Designing a nanobody against ribosomal protein bS18

Our target is bS18, a protein of the small subunit of the bacterial ribosome. The site is a largely helical surface rich in lysine and arginine, with some hydrophobic residues and neighboring loops. Every structure and binding outcome here is computed, and none is measured.

The target sequence: MNKKSGRDSGLAMPKRRKSDPLVAAKIEFVDYKDVNLLRKFLSESGKILPARITGTSRTNQRMITKAIKRARAIGLLPFSGNS

The starting nanobody: QVQLVETGGGLVQAGGSLRLSCAASGRSISRYIMAWFRQAPGTEREFVALIDSDGSTFYADSVKGRFVISRDNDKNMAYLQMNSLKSEDTAIYYCGAERDPDDDGSSIGYEWSYWGQGTQVTVSS

This is the structural model for those sequences.
């Protein structure tokens, strides 16, 4: 039942930033074991997406980045490809 | 560029303690995440512990409660206090460093950027 309108794609006017995804989802604390959440902040190559791309606040970007690095360190997320 | 040199490895009896040191040069480590990894023969390199630039720590389950990572930014050093050592802790221990992201994160996070040469820790029973 999820019908996408065409309004959100193909932005012609970059006037507005996306809202912080963690605030929108009412997530106050980022669990490094929640790989489904963390993947939303990774590119297809596994690179951590910049805050300006995701709309994430500086504070929440730091939490996400720490969580991703911890998940990678223990093997829950792969490191990105080397390209 | 950051150069890292580990010291403090050696032979120790099971149940004993050892403190590893990682001396950094070239740049201050104050903005870096410092970490320890280890590798036993015939295995892949395994995460042990990390400490963020703000002092927050994170440990592998296998070492929680036994190992303590710390840093001294004024001396440009990181440390790993290893207590209650087991034979399974026998490995070459490597110090690593990666720039802690503080803005957009675009330059960071694929692999640890700097590594030391490693120091051998051998735990005899």
């Amino acid at each position: 039942m999820n019908k996408k309108s065409g309004r959100d794609s193909g932005l012609a006017m970059p006037k507005r930033r996306k809202s912080d995804p963690l605030v929108a989802a009412k997530i106050e604390f980022v669990d490094y074991k929640d790989v489904n959440l963390l993947r939303k902040f990774l590119s297809e190559s596994g690179k951590i997406l910049p805050a300006r791309i995701t709309g994430t606040s500086r504070t929440n970007q730091r939490m996400i980045t720490k969580a991703i690095k911890r998940a990678r360190a223990i093997g829950l997320l792969p490191f990105s490809g080397n390209s | 560029q950051v150069q890292l040199v580990e010291t403090g490895g050696g032979l120790v009896q099971a149940g004993g303690s050892l403190r590893l040191s990682c001396a950094a040069s070239g740049r201050s480590i104050s903005r870096y995440i410092m970490a320890w990894f280890r590798q036993a023969p015939g295995t892949e390199r395994e995460f042990v512990a990390l400490i963020d630039s703000d002092g927050s720590t994170f440990y592998a389950d296998s070492v929680k409660g036994r190992f303590v990572i710390s840093r001294d930014n004024d001396k440009n050093m990181a440390y790993l206090q290893m207590n209650s050592l087991k034979s399974e802790d026998t490995a070459i221990y490597y110090c690593g460093a990666e720039r802690d992201p503080d803005d957009d994160g675009s330059s960071i996070g694929y692999e640890w950027s700097y590594w030391g040469q490693g120091t051998q820790v051998t735990v005899s029973s």

Numbering is sequential along each chain, not by an antibody scheme. Every substitution is in the nanobody, and each mutant is compared with the parent sequence, the best design up to that point.

Is F58W, in CDR2, a predicted upgrade or downgrade for binding? Result: a downgrade. The binder's F58 rests against target Y32, R70 and I74, while the tryptophan mutant has no reliable placement. The larger ring may not fit there.

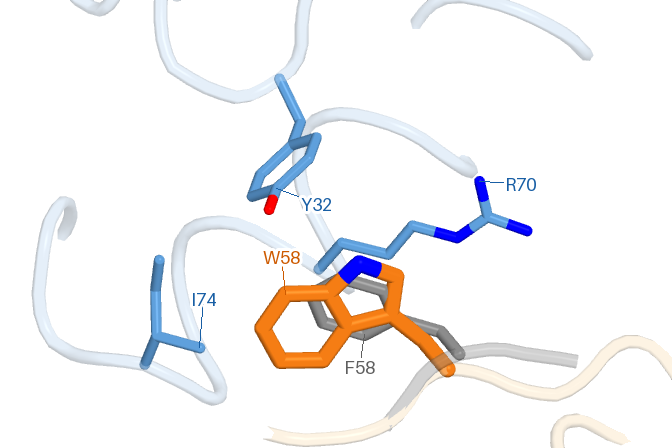
F58W beside target Y32, R70 and I74, with the old side chain gray, the new one orange and target residues blue. Throughout, dashed lines are the polar contacts of just the one model drawn; some don't hold up in repeat predictions, and the text doesn't count them.

How do D52E, S56D and Y110Q rate together: helpful, harmful or neutral? Result: they are predicted to help. In CDR2, E52 keeps the salt bridges to target K66 and R70 and adds packing against K66. D56 bridges to both, where serine only grazed them. In CDR3, Y110 lay against target K47 and S80; Q110 keeps the K47 contact and hydrogen-bonds to target R72. Extra negative charge plausibly suits this basic surface, but no single substitution can take the credit. All three enter the parent sequence.

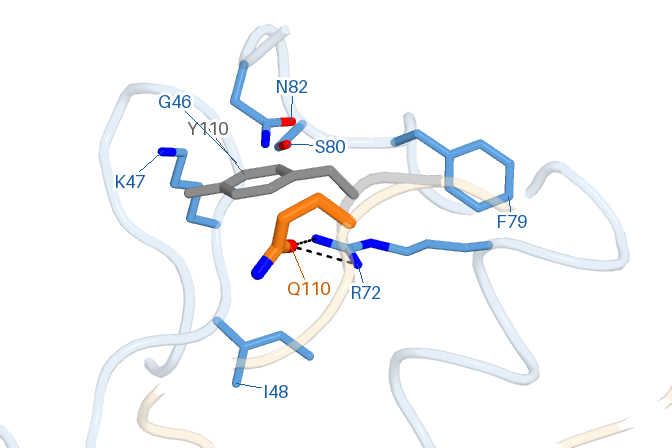
Y110Q with target K47, R72, F79 and S80.

Does predicted binding survive F58W intact in this new background? Result: no, it weakens. Phenylalanine still meets target Y32, R70 and I74, and tryptophan again leaves the complex uncertain, despite the changes nearby.

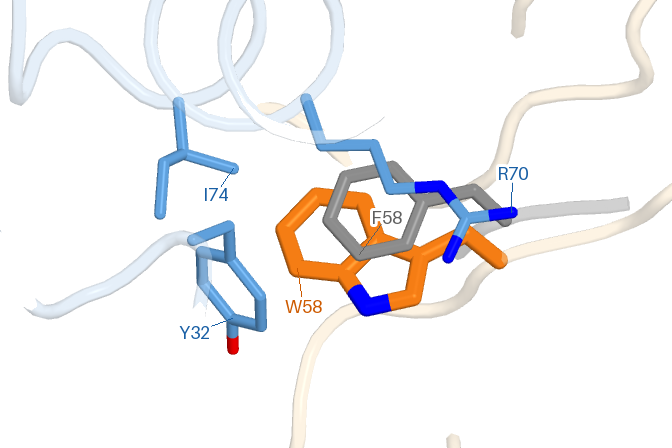
F58W with target Y32, R70 and I74.

Is the D56Y mutant expected to hold the target as well as its parent? Result: no, less well. The binder's D56 pairs with target K66 and R70, and with tyrosine no dependable arrangement emerges. Lost charge, added bulk or both could be responsible.

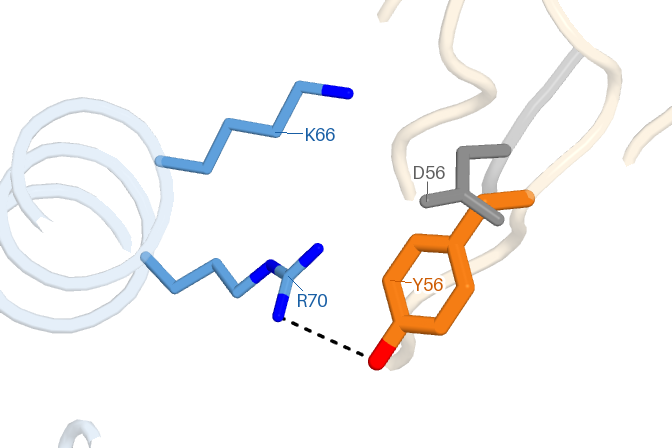
D56Y with target K66 and R70.

What is the likely effect of F58W, D104P and Q110S together? Result: a large predicted loss, with no trustworthy placement. Besides replacing the F58 ring, this mutant shortens the side chain that bonds to target R72 and stiffens CDR3 where D104 brushes target P50, A51, R52 and Q61. F58W is unfavorable alone, but we cannot separate the shares of the other two.

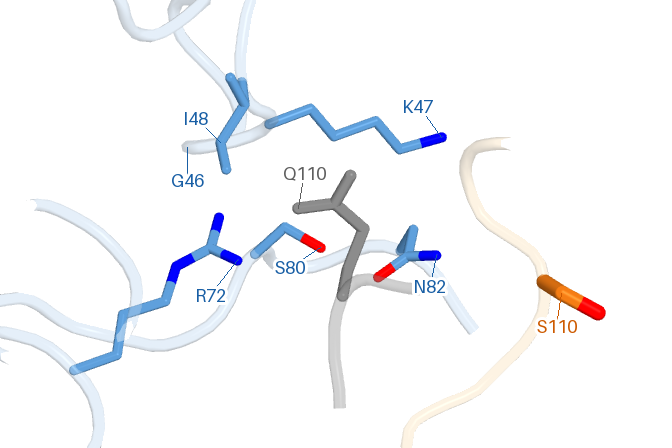
Q110S, laid onto the parent's pose, with target K47, I48 and R72.

Do E52V, T57I and D102E make an upgrade or a downgrade? Result: a steep predicted downgrade, and the binding mode is unresolved. The binder's T57 and D102 only skim target R70 and R62, respectively. Valine cannot form E52's salt bridges to target K66 and R70, making it the natural suspect, though it is not tested alone.

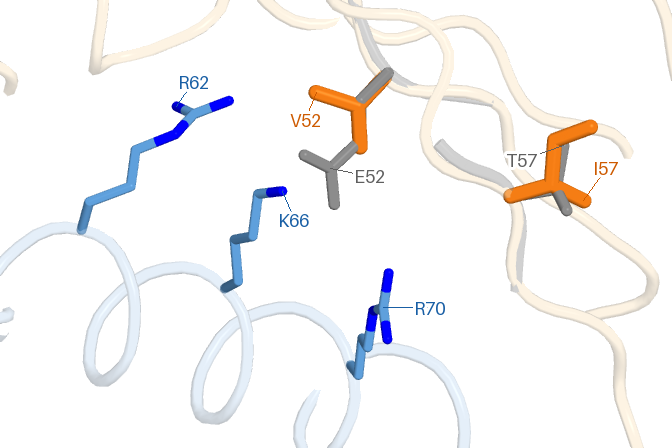
E52V and T57I, laid onto the parent's pose, with target R62, K66 and R70.

How would you rate L50D, in CDR2? Result: it hurts predicted binding badly. The binder's L50 makes only slight contact with target A73, yet the aspartate mutant finds no convincing fit. That contact hardly explains the loss; perhaps the charge is partly buried without a partner.

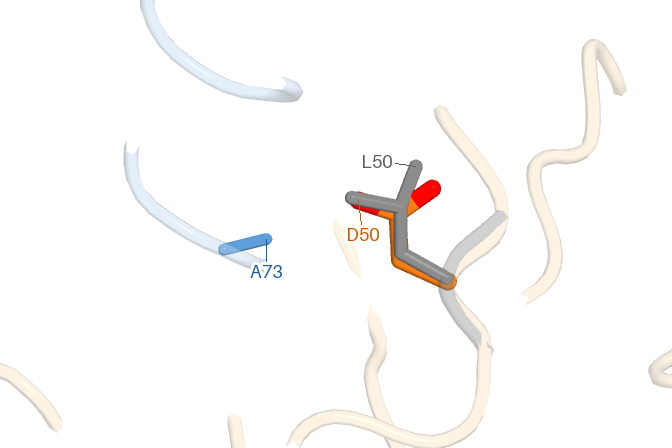
L50D, laid onto the parent's pose, near target A73.

Does binding survive the longer acid of L50E? Result: no, it is predicted to weaken sharply, again without a clear placement. Both acids fare poorly in place of the leucine near target A73, which suggests that this spot prefers a nonpolar side chain.

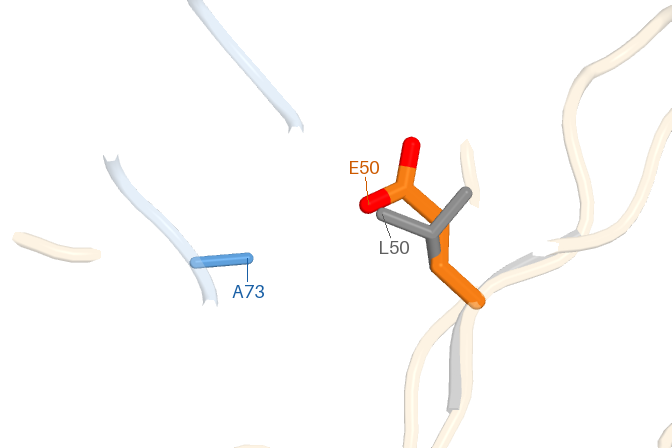
L50E, laid onto the parent's pose, near target A73.

With E52L, D54T and D104P, does the nanobody hold on as well as before? Result: no, far less well in the prediction, and its position is uncertain. Three acids go at once: E52, paired with target K66 and R70; D54, paired with target R62 and K66; and the lightly engaged D104. Lost charge pairing is a reasonable explanation.

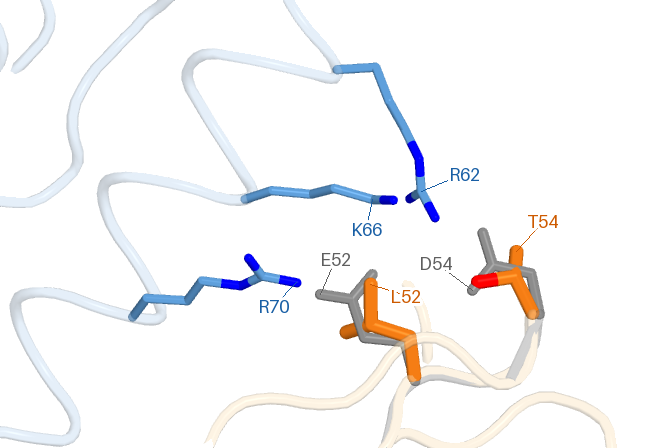
E52L and D54T, laid onto the parent's pose, with target R62, K66 and R70.

What is the likely effect of E52L alone? Result: a large predicted loss, with no settled complex. Leucine might mimic glutamate's packing against target K66, but it cannot form salt bridges to K66 and R70. This substitution suffices for a large drop, suggesting that the acid matters.

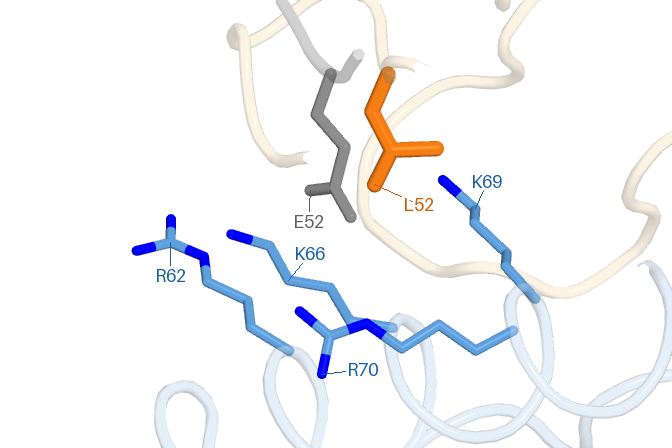
E52L with target R62, K66, K69 and R70.

Is F58L an upgrade or a downgrade? Result: a major predicted downgrade, with no reliable fit. Leucine is hydrophobic but lacks the flat ring that lies against target Y32, R70 and I74. Taken with tryptophan, this suggests that both size and shape count.

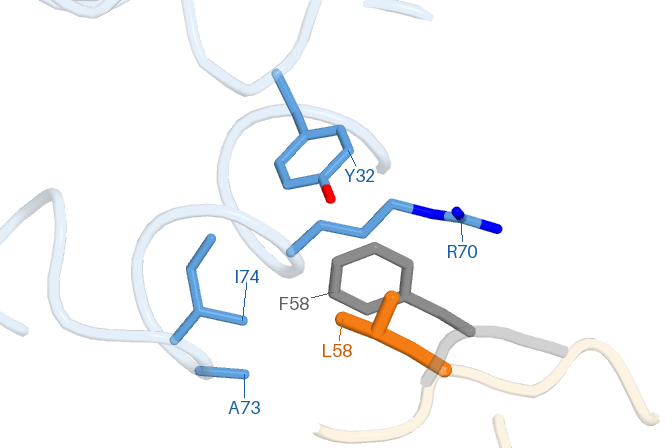
F58L with target Y32, R70, A73 and I74.

Does G105L, in CDR3, help, hurt or do neither? Result: it is predicted to hurt. The binder's glycine just reaches target Q61, and the leucine mutant cannot be placed with assurance. So light a contact explains little; the loop may need glycine's smallness or flexibility.

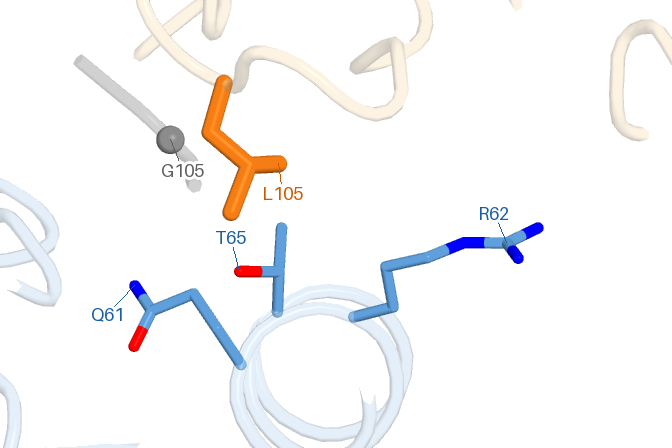
G105L with target Q61, R62 and T65.

Does binding come through D56Q, Q110E and E111F intact? Result: no, the predicted loss is large and the geometry unclear. D56Q removes the charge facing target K66 and R70, Q110E puts an acid by target K47 and R72, and E111F puts a ring where glutamate meets target F79. The last two sound sensible, but their individual effects stay hidden.

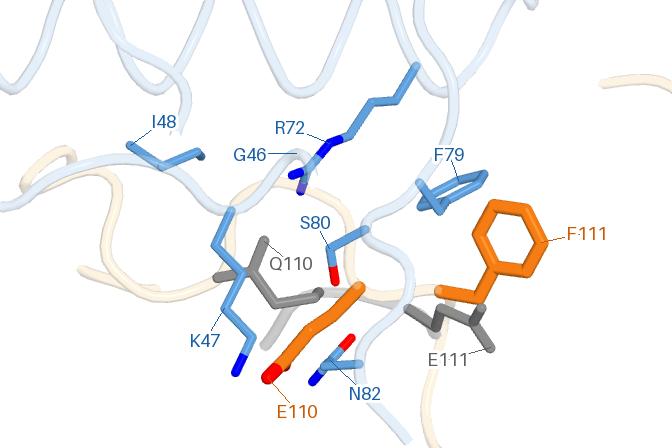
Q110E and E111F, laid onto the parent's pose, with target K47, R72 and F79.

Does the mutant with F58R, D104K and E111K keep its hold? Result: no, its predicted hold is far weaker, and no credible arrangement appears. It loses the ring against target Y32, R70 and I74, and reverses charges near target Q61 and F79. Repulsion from an already positive target probably contributes.

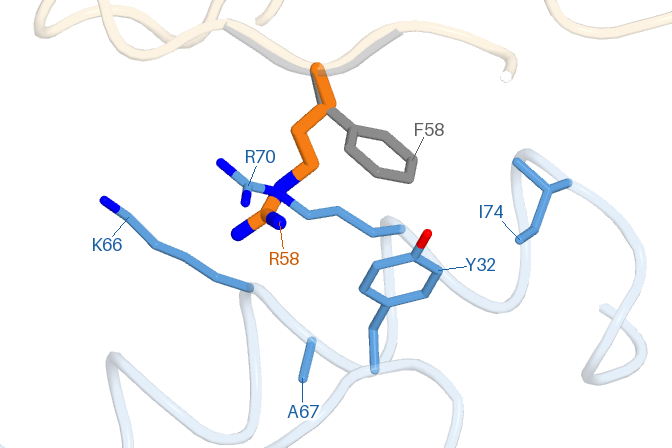
F58R, laid onto the parent's pose, with target Y32, K66, R70 and I74.

What is the likely effect of S106N, in CDR3? Result: a predicted gain. Serine has no consistent target contact, whereas asparagine leans on target I48 and hydrogen-bonds to its backbone, probably helped by its longer reach. The nanobody also shifts: its E111 gains a salt bridge to target R72 and a hydrogen bond to target S80, while its D54 loses the bridge to target R62. S106N joins the parent sequence.

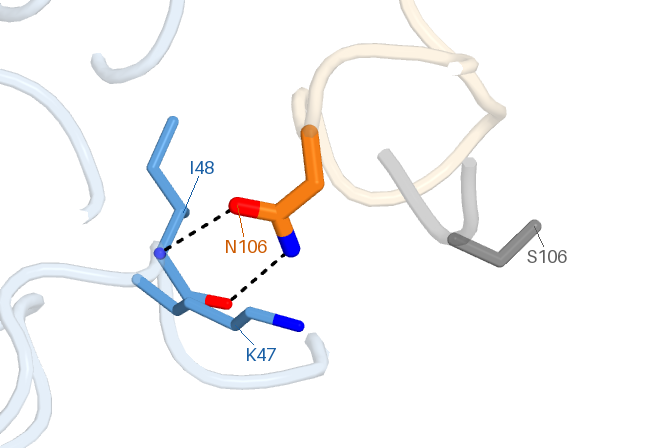
S106N, with the old binder laid onto the new pose, beside target K47 and I48.

Are I33Y, F58V and P101D together an upgrade or a downgrade? Result: a large predicted downgrade, leaving the placement in doubt. In the parent, I33 of CDR1 brushes target K69, P101 of CDR3 rests against it, and F58 meets target Y32, R70 and I74. Given the leucine result, losing that ring is a plausible cause, though unproven here.

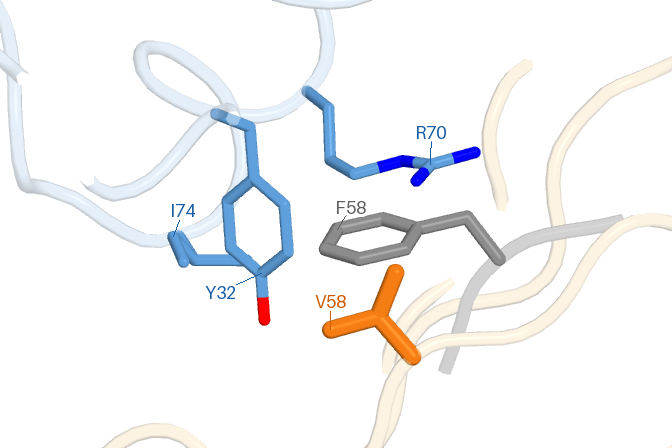
F58V with target Y32, R70 and I74.

How do F58Q, D103E and E111Q rate? Result: they hurt greatly in the prediction, and no firm binding mode remains. The ring against target Y32, R70 and I74 gives way to an amide, and an acid at the fringe of target R58 and Q61 lengthens. The binder's E111, which contacts target R72, F79 and S80, loses its charge. Any of these could contribute.

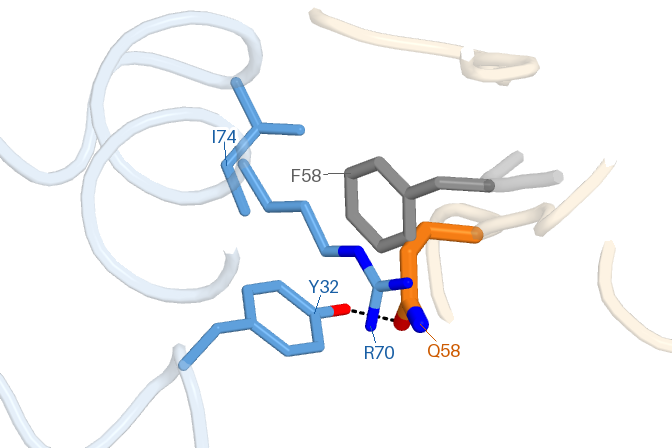
F58Q with target Y32, R70 and I74.

Does binding survive P101D by itself? Result: yes, and it is predicted to improve. Proline simply rested against target K69; aspartate forms salt bridges with target R62 and K69 and sits against T65, apparently exploiting the charges on either side. The binder's D54 regains target R62, and its Q110 gains contact with target K47 and a hydrogen bond to the I48 backbone. Its E111 loses the bonds to target R72 and S80. A favorable substitution can thus hide inside an unfavorable combination. P101D is kept.

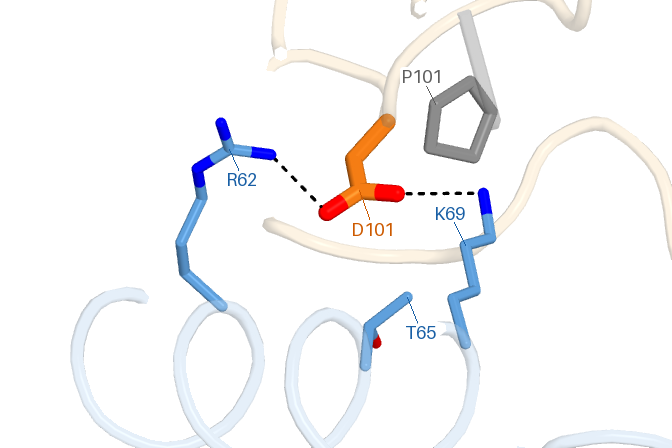
P101D with target R62, T65 and K69.

The best design overall carries D52E, S56D, P101D, S106N and Y110Q. Its predicted binding is far better than the starting nanobody's, with moderate confidence in the modelled interface.

The final sequence: QVQLVETGGGLVQAGGSLRLSCAASGRSISRYIMAWFRQAPGTEREFVALIESDGDTFYADSVKGRFVISRDNDKNMAYLQMNSLKSEDTAIYYCGAERDDDDDGNSIGQEWSYWGQGTQVTVSS

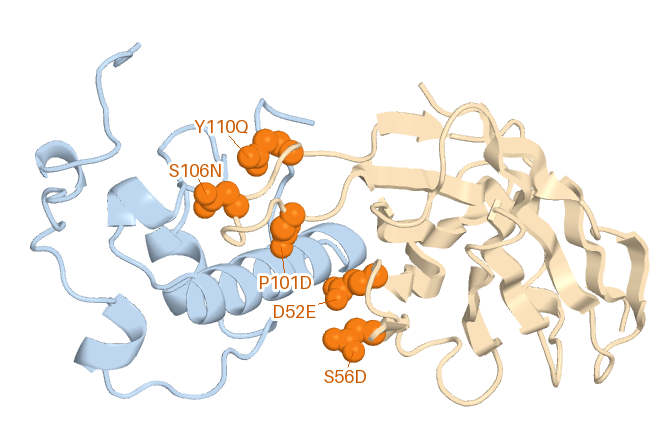
The final complex, target pale blue and binder pale orange, with side chains that differ from the start as orange spheres.

So what does this target want? The predictions favor acids facing its basic helix. In the final model, binder E52 pairs with target K66 and R70, D54 with R62 and K66, D56 with K66, E98 with K69, D100 with R62, and D101 with R62 and K69. They also favor phenylalanine at binder position 58, against target Y32, R70 and I74, while framework F47 covers target A73 and I74.

In CDR3, they favor the amides of N106, now bonding to target Q61 and the A51 backbone, and Q110, bonding to target R72 and the I48 backbone. The binder's G105 and S107 hydrogen-bond to target T65 and K69, respectively, and its E111 and W112 lie against target F79.

The predictions argue against replacing the binder's F58, putting hydrophobic residues at 52 or 56, enlarging G105, and probably adding positive charge. They also disfavor acids at binder position 50: negative charge seems to pay where a positive partner is within reach.